The target is small ribosomal subunit protein uS11c.

Target sequence: MAKAIPKKGSRGRISSRKSIRKIPKGVIHIQASFNNTIVTVTDVRGRVVSWSSAGTCGFQGTRRGTPFAAQTAAANAIRAVVDQGMQRAEVMIKGPGLGRDAALRAIRRSGILLTFVRDVTPMPHNGCRPPKKRRV

Starting binder sequence: DMARDLRNFLQRLFEFALKKSPDDLEIWEDFKEFFQGAVEKLKGDSADAVEEVRKAIRKVERHIARIKRANQ

This is the structural model for those sequences.
């Protein structure tokens, strides 16, 4: 009889569901730009646990900035950490993109308790071009 | 622009990890592996975005080298 105790978790980060760590608390970093939504989950020590973007989910071109692409990216990024037992997270979100709310809604539906949502977006004007870019 | 947005995002992640765990080699090795995977996923999308991720990998590699020298 042979027991294969094959590997360690050192081969990379490729979709290993059997994480060697439980992560009950974390930080979700969201960048919601007009051209993409990027969602990254770290633990409280800054270890990157999961990462996804609209581009890595297969959306191309202008579709990467859509609410649906953002929802998909968020769901993919948080799925691994929900499987690792994440229960609470702070969210740091930046960017004026259309996927901002969609990403937050997807995270809320996952069951993770959002203890704090910080918006670090500097938005002095909503949707305006810089003042020097007009027909001159 | 996606490349500019990605650069700013990666800088925030780098600074966050640096604040929380500046000398934890395992965390920085994981950071590097994540970005290496991101390069593969972004291929064919934007060369500028791939370059920003490669720049972040080089920053992380320099930080790993600093940690290893300090641990020597």
């Amino acid at each position: 009889m042979a027991k294969a105790i094959p590997k360690k978790g050192s081969r990379g980060r490729i979709s290993s569901r059997k994480s060697i760590r439980k992560i009950p608390k974390g930080v979700i970093h969201i960048q919601a730009s007009f051209n993409n939504t990027i969602v990254t989950v770290t633990d409280v020590r800054g270890r990157v646990v999961s990462w996804s973007s609209a581009g890595t989910c297969g959306f191309q071109g202008t579709r990467r900035g859509t609410p649906f692409a953002a929802q998909t990216a968020a769901a993919n990024a948080i799925r691994a950490v929900v499987d690792q037992g994440m229960q609470r997270a702070e969210v740091m979100i930046k960017g004026p993109g259309l996927g901002r709310d969609a990403a937050l809604r997807a995270i809320r539906r996952s069951g993770i308790l959002l203890t704090f949502v910080r918006d670090v977006t500097p938005m002095p004007h909503n949707g305006c071009r810089p003042p020097k870019k007009r027909r001159v | 622009d996606m490349a500019r947005d990605l650069r700013n995002f990666l800088q925030r992640l780098f600074e966050f990890a640096l604040k929380k765990s500046p000398d934890d080699l395992e965390i920085w090795e994981d950071f590097k592996e994540f970005f290496q995977g991101a390069v593969e996923k972004l291929k064919g999308d934007s060369a500028d975005a791939v370059e920003e991720v490669r720049k972040a990998i080089r920053k992380v590699e320099r930080h790993i080298a600093r940690i290893k020298r300090a641990n020597q």

All structures and outcomes described here are computed predictions, not experimental measurements.

Once Asp5 to Phe, Phe9 to Trp and Phe31 to Ala are in the binder, predicted affinity is far lower. Originally, Asp5 hydrogen-bonds to target Ser33, Phe9 rests against target His29, Gln31, Ile38 and Thr40, and Phe31 meets target Val48. The candidate cannot be placed reliably, and no single replacement can be blamed. The starting sequence remains the working design.

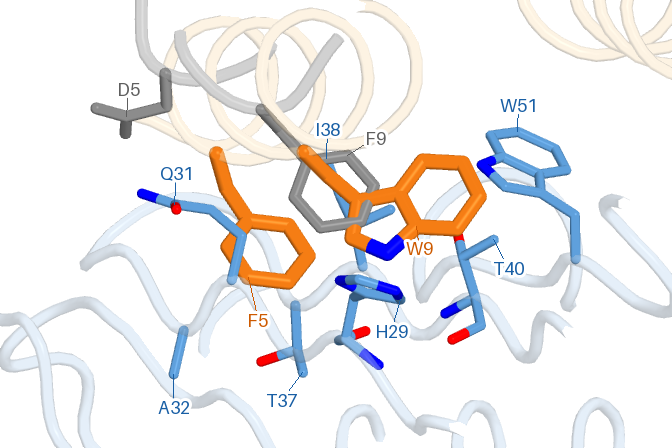
Phe9 to Trp and Asp5 to Phe, overlaid on the earlier pose near target His29, Gln31, Ile38 and Thr40, with old side chains gray, new ones orange and target residues blue. Throughout, dashed lines are the polar contacts of just the one model drawn; the discussion ignores those that don't recur across predictions.

Glu26 to Tyr, Asp30 to Gln and Glu33 to Trp are together expected to weaken the complex greatly. Glu26 only grazes target Arg47 and Glu33 has no stable partner, but Asp30 forms a salt bridge with that arginine. Losing this charge pair may contribute, although the new binding geometry is uncertain. The candidate is dropped.

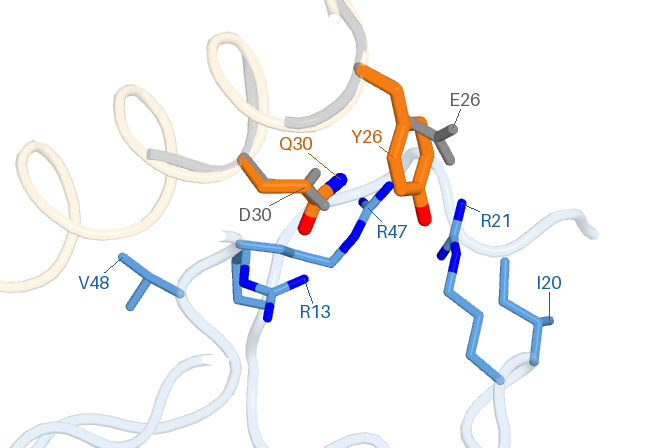
Glu26 to Tyr and Asp30 to Gln, overlaid on the earlier pose near target Arg21, Arg47 and Val48.

Applying Phe9 to Thr and Asp45 to Ile yields a tighter predicted binder. The small Thr9 only brushes target Gln31, Ile38 and Thr40, while binder position 45 trades a salt bridge with target Arg64 for packing against target Thr56. Binder Ser21 also gains a hydrogen bond to target Arg45. Either replacement could be responsible, and both enter the working design.

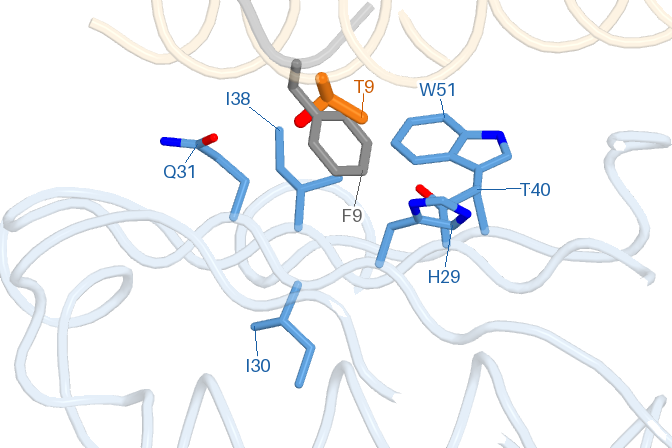
Phe9 to Thr beside target His29, Gln31, Ile38 and Thr40.

In the model, Phe31 to Met with Phe34 to Tyr appears to leave the binder much worse at binding. Both phenylalanines lie in the second helix and touch target Val48, with Phe34 extending across target Val49, Ser50 and Trp51. This packing may be disturbed, but no dependable arrangement emerges to show how. Neither replacement is kept.

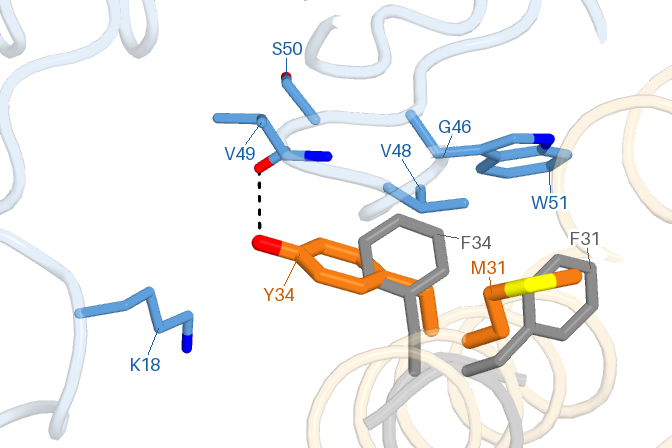
Phe34 to Tyr and Phe31 to Met beside target Val48, Val49, Ser50 and Trp51.

Met2 to Phe with Thr9 to Gln is classed by the prediction as strongly affinity-reducing. In the first helix, position 2 shifts from target Gly55 to Ile38, and Gln9 hydrogen-bonds to target Thr40 and the His29 backbone. Binder Ser21 loses its added bond to target Arg45. The new polar contacts may not repay the cost of fitting larger side chains, and the working design stands.

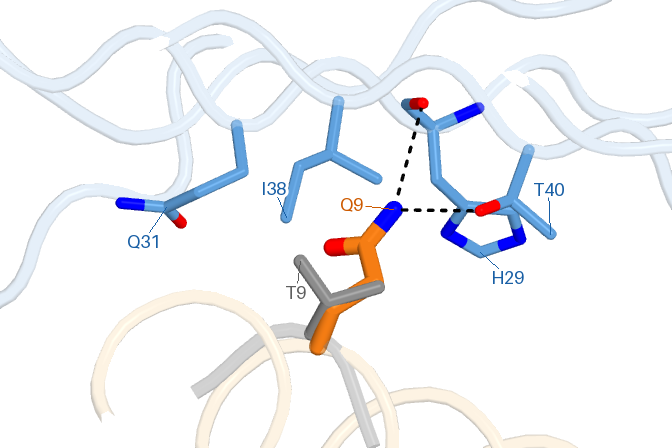
Thr9 to Gln beside target His29, Gln31, Ile38 and Thr40.

With Glu26 to Trp and Ile45 to Asn in place, the binder is predicted to bind far worse. Glu26 has only marginal contact with target Arg47, whereas the loop residue Ile45 lies against target Thr56. Added bulk or lost nonpolar packing could be the cause, but the candidate has no trustworthy placement and is set aside.

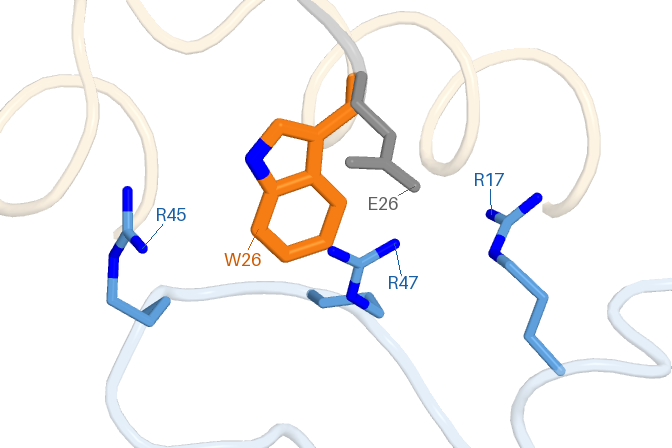
Glu26 to Trp, overlaid on the earlier pose near target Arg17, Arg45 and Arg47.

Once Phe16 to Tyr is in the sequence, computed affinity is essentially unchanged. This first-helix ring keeps its contacts with target Val27 and Gly46 but loses those with His29 and Met92. The added bond from binder Ser21 to target Arg45 also disappears, suggesting that it is dispensable. The hydroxyl brings no evident benefit, so Phe16 stays.

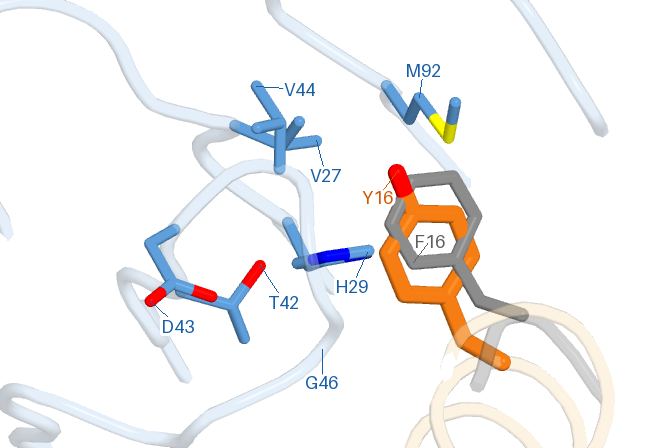
Phe16 to Tyr beside target Val27, His29, Gly46 and Met92.

Ser21 to Gln is expected to weaken the complex substantially. Ser21, in the loop between the first and second helices, hydrogen-bonds to target Arg45, including its backbone, whereas Gln21 merely leans against that residue. A short hydroxyl side chain probably meets the backbone at a distance that glutamine cannot match. Serine is retained.

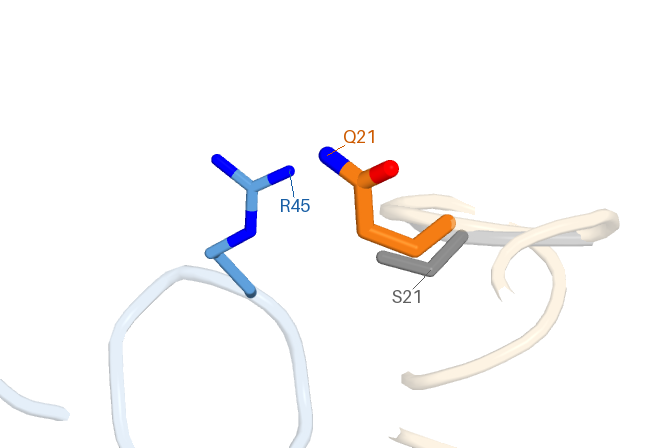
Ser21 to Gln beside target Arg45.

Ile27 to Trp, applied to the working design, yields a much looser modelled binder. Ile27, in the second helix, nestles against target Arg45 and Arg47, whose side chains offer nonpolar stems as well as charged tips. An indole may be too large here, although its position cannot be established. Isoleucine stays.

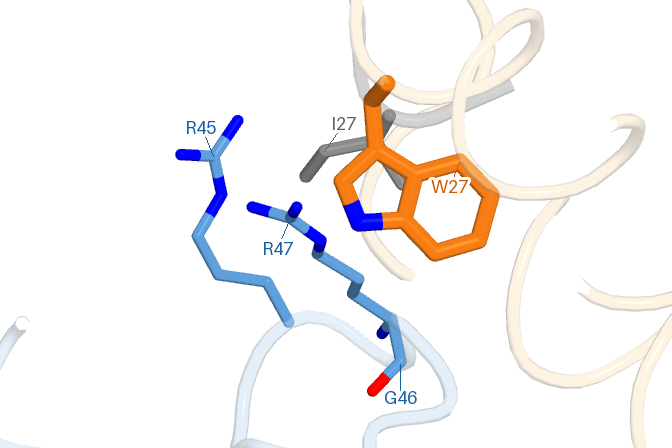
Ile27 to Trp beside target Arg45, Gly46 and Arg47.

In the model, Leu6 to Ile with Leu13 to Val appears to leave binding no better or worse. In the first helix, position 6 loosens its contact with target Ile38, while Val13 preserves the packing against target His29 and Thr40. Binder Ser21 again loses its added bond. These conservative aliphatic replacements seem tolerated but are not carried forward.

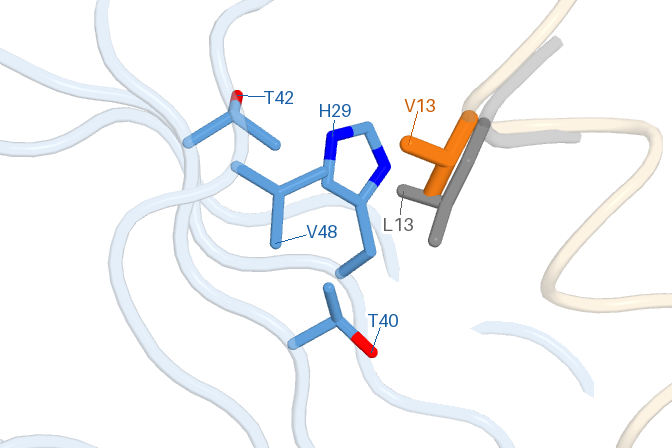
Leu13 to Val beside target His29, Thr40, Thr42 and Val48.

Phe16 to Ala with Ala17 to Thr is predicted to be sharply affinity-reducing. Phe16 covers target Val27, His29, Gly46 and Met92, and Ala17 just reaches the same glycine. Removing the ring plausibly leaves this patch uncovered, and threonine may add crowding, but the modelled complex is too uncertain to tell. Both replacements are discarded.

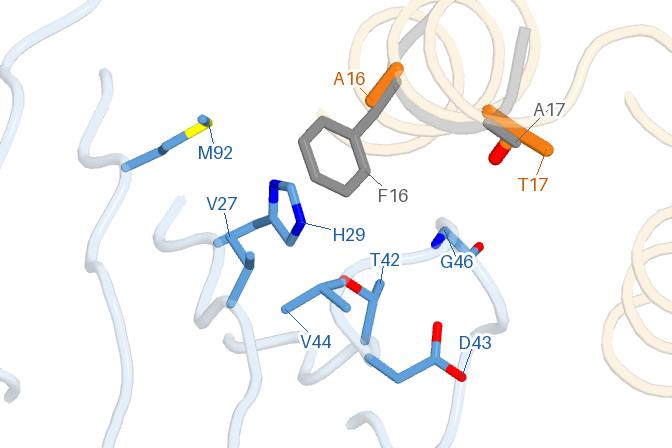
Phe16 to Ala and Ala17 to Thr, overlaid on the earlier pose near target Val27, His29, Gly46 and Met92.

With Phe31 to Asn in place, the binder is predicted to bind better. Asn31 preserves the contact with target Val48 and adds hydrogen bonds to the backbone of target Gly46 and Val48. Its amide can pair with main-chain groups that a phenyl ring cannot satisfy, which probably explains the gain. This candidate becomes the working design.

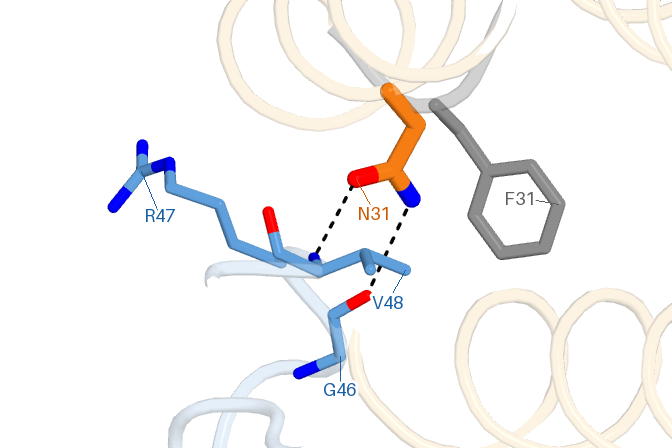
Phe31 to Asn beside target Gly46, Arg47 and Val48.

Once Glu33 to Gln is introduced, predicted affinity stays about the same. Neither side chain at this second-helix position makes a persistent contact with the target, so the charge probably matters little. Glu33 is retained.

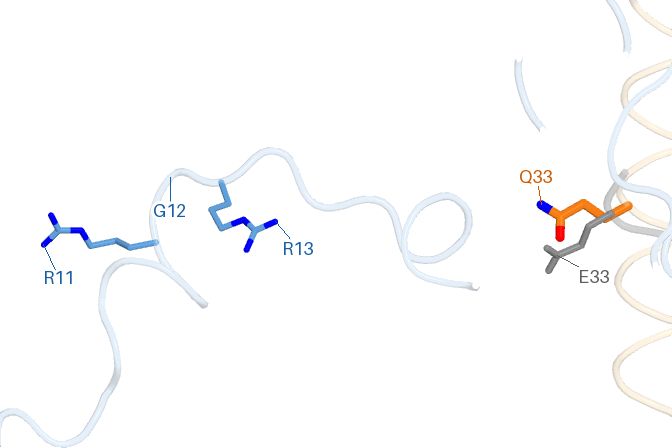
Glu33 to Gln with target Arg11, Gly12 and Arg13.

Asp1 to Ser, Leu6 to Ile and Ala38 to Met are together expected to strengthen the complex. Position 1 still skims target Asn35 but no longer Arg64, position 6 still meets target Ile38 and Trp51, and position 38 remains on that tryptophan. Elsewhere, binder Leu13 gains contact with target Val48 as binder Phe35 loses it, and binder Lys41 reaches target Trp51. Methionine may cover the indole more fully than alanine, but its effect is not isolated. All three replacements are carried forward.

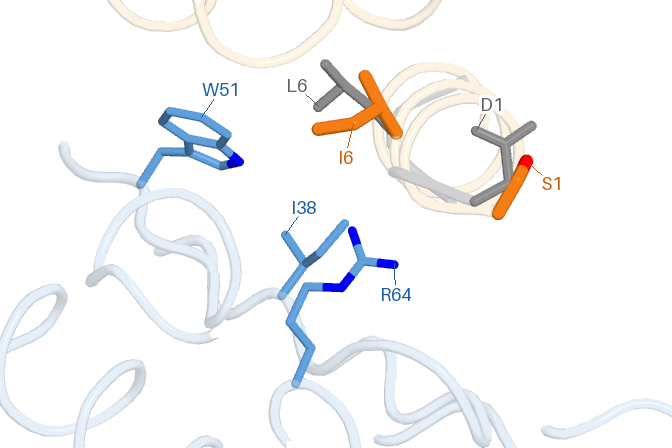
Leu6 to Ile and Asp1 to Ser with target Ile38, Trp51 and Arg64.

Applying Ile6 to Met and Leu13 to Val yields a binder computed to be roughly equivalent to the working design. Met6 keeps target Trp51 but leaves Ile38, and Val13 only lightly touches target His29, Thr40, Thr42 and Val48. Binder Arg12 gains contact with target Val120 and loses its bond to the target Met92 backbone. The contacts do not clearly explain why thinner packing costs so little. Neither replacement is adopted.

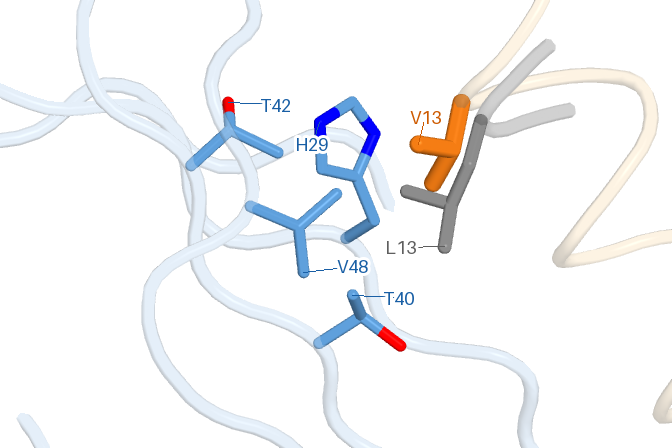
Leu13 to Val with target His29, Thr40, Thr42 and Val48.

In the model, Arg12 to Glu with Lys41 to Glu appears to improve binding. Arg12 hydrogen-bonds to target Gln31 and the backbone of target Ile30 and Met92, but places a positive charge against target Lys94. Glu12 instead forms a salt bridge with that lysine and both packs against and hydrogen-bonds to target His29. Glu41 keeps the contact with target Trp51 and adds a hydrogen bond to it. Better charge matching is a likely reason, although the individual effects are not separated. Both replacements are kept.

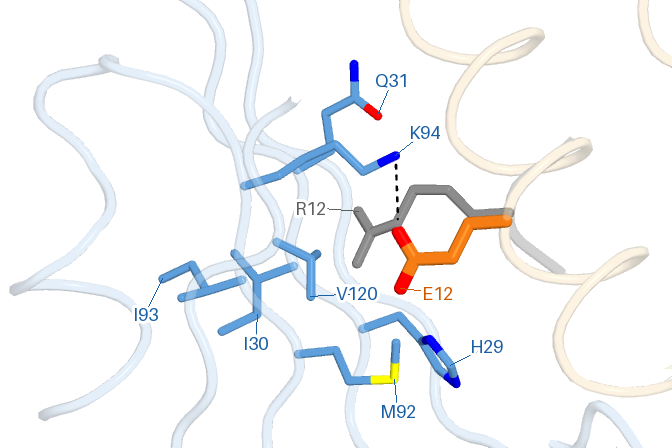
Arg12 to Glu beside target His29, Gln31, Met92 and Lys94.

This last candidate is the best overall, with a confidently modelled interface and far better predicted binding than the start. It carries Asp1 to Ser, Leu6 to Ile, Phe9 to Thr, Arg12 to Glu, Phe31 to Asn, Ala38 to Met, Lys41 to Glu and Asp45 to Ile.

Final binder sequence: SMARDIRNTLQELFEFALKKSPDDLEIWEDNKEFFQGMVEELKGISADAVEEVRKAIRKVERHIARIKRANQ

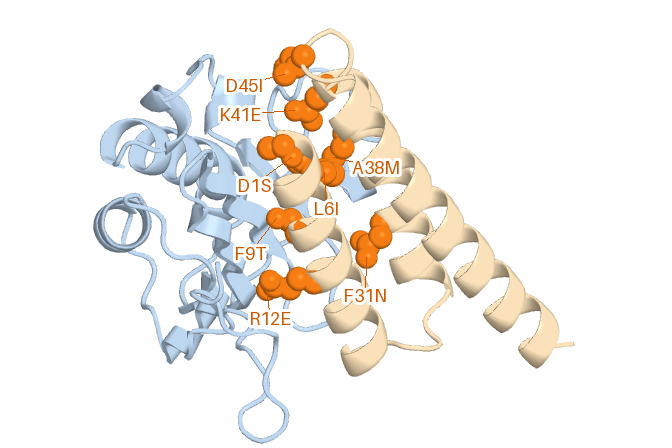
The whole final complex, with the target pale blue, the binder pale orange and side chains that differ from the start as orange spheres.

The predictions favor a binder that combines nonpolar packing with short polar side chains and well-placed acids. On the first helix, they favor an aromatic ring at 16 over target Val27 and Gly46, and aliphatic residues at 6 and 13, where the exact shape seems less important. The best design has small, polar Asp5 and Thr9 bonding to target Gln31. Further along the binder, Phe34, Met38, Glu41 and Leu42 gather around target Trp51, and binder Ile45 meets target Thr56.

Along target Arg45 to Val48, single replacements give the clearest guidance: binder Ser21 and Asn31 are favored, apparently for their hydrogen bonds to the target backbone, and isoleucine is preferred to tryptophan at 27. Binder Glu12, Asp24 and Asp30 complement target Lys94, Arg45 and Arg47, respectively.

The predictions argue against lengthening binder residue 21 or adding bulk at 27. More tentatively, because the evidence comes from combined replacements, they disfavor removing the ring at 16, altering Phe34, neutralizing Asp30, enlarging residue 9 and placing a positive charge beside target Lys94.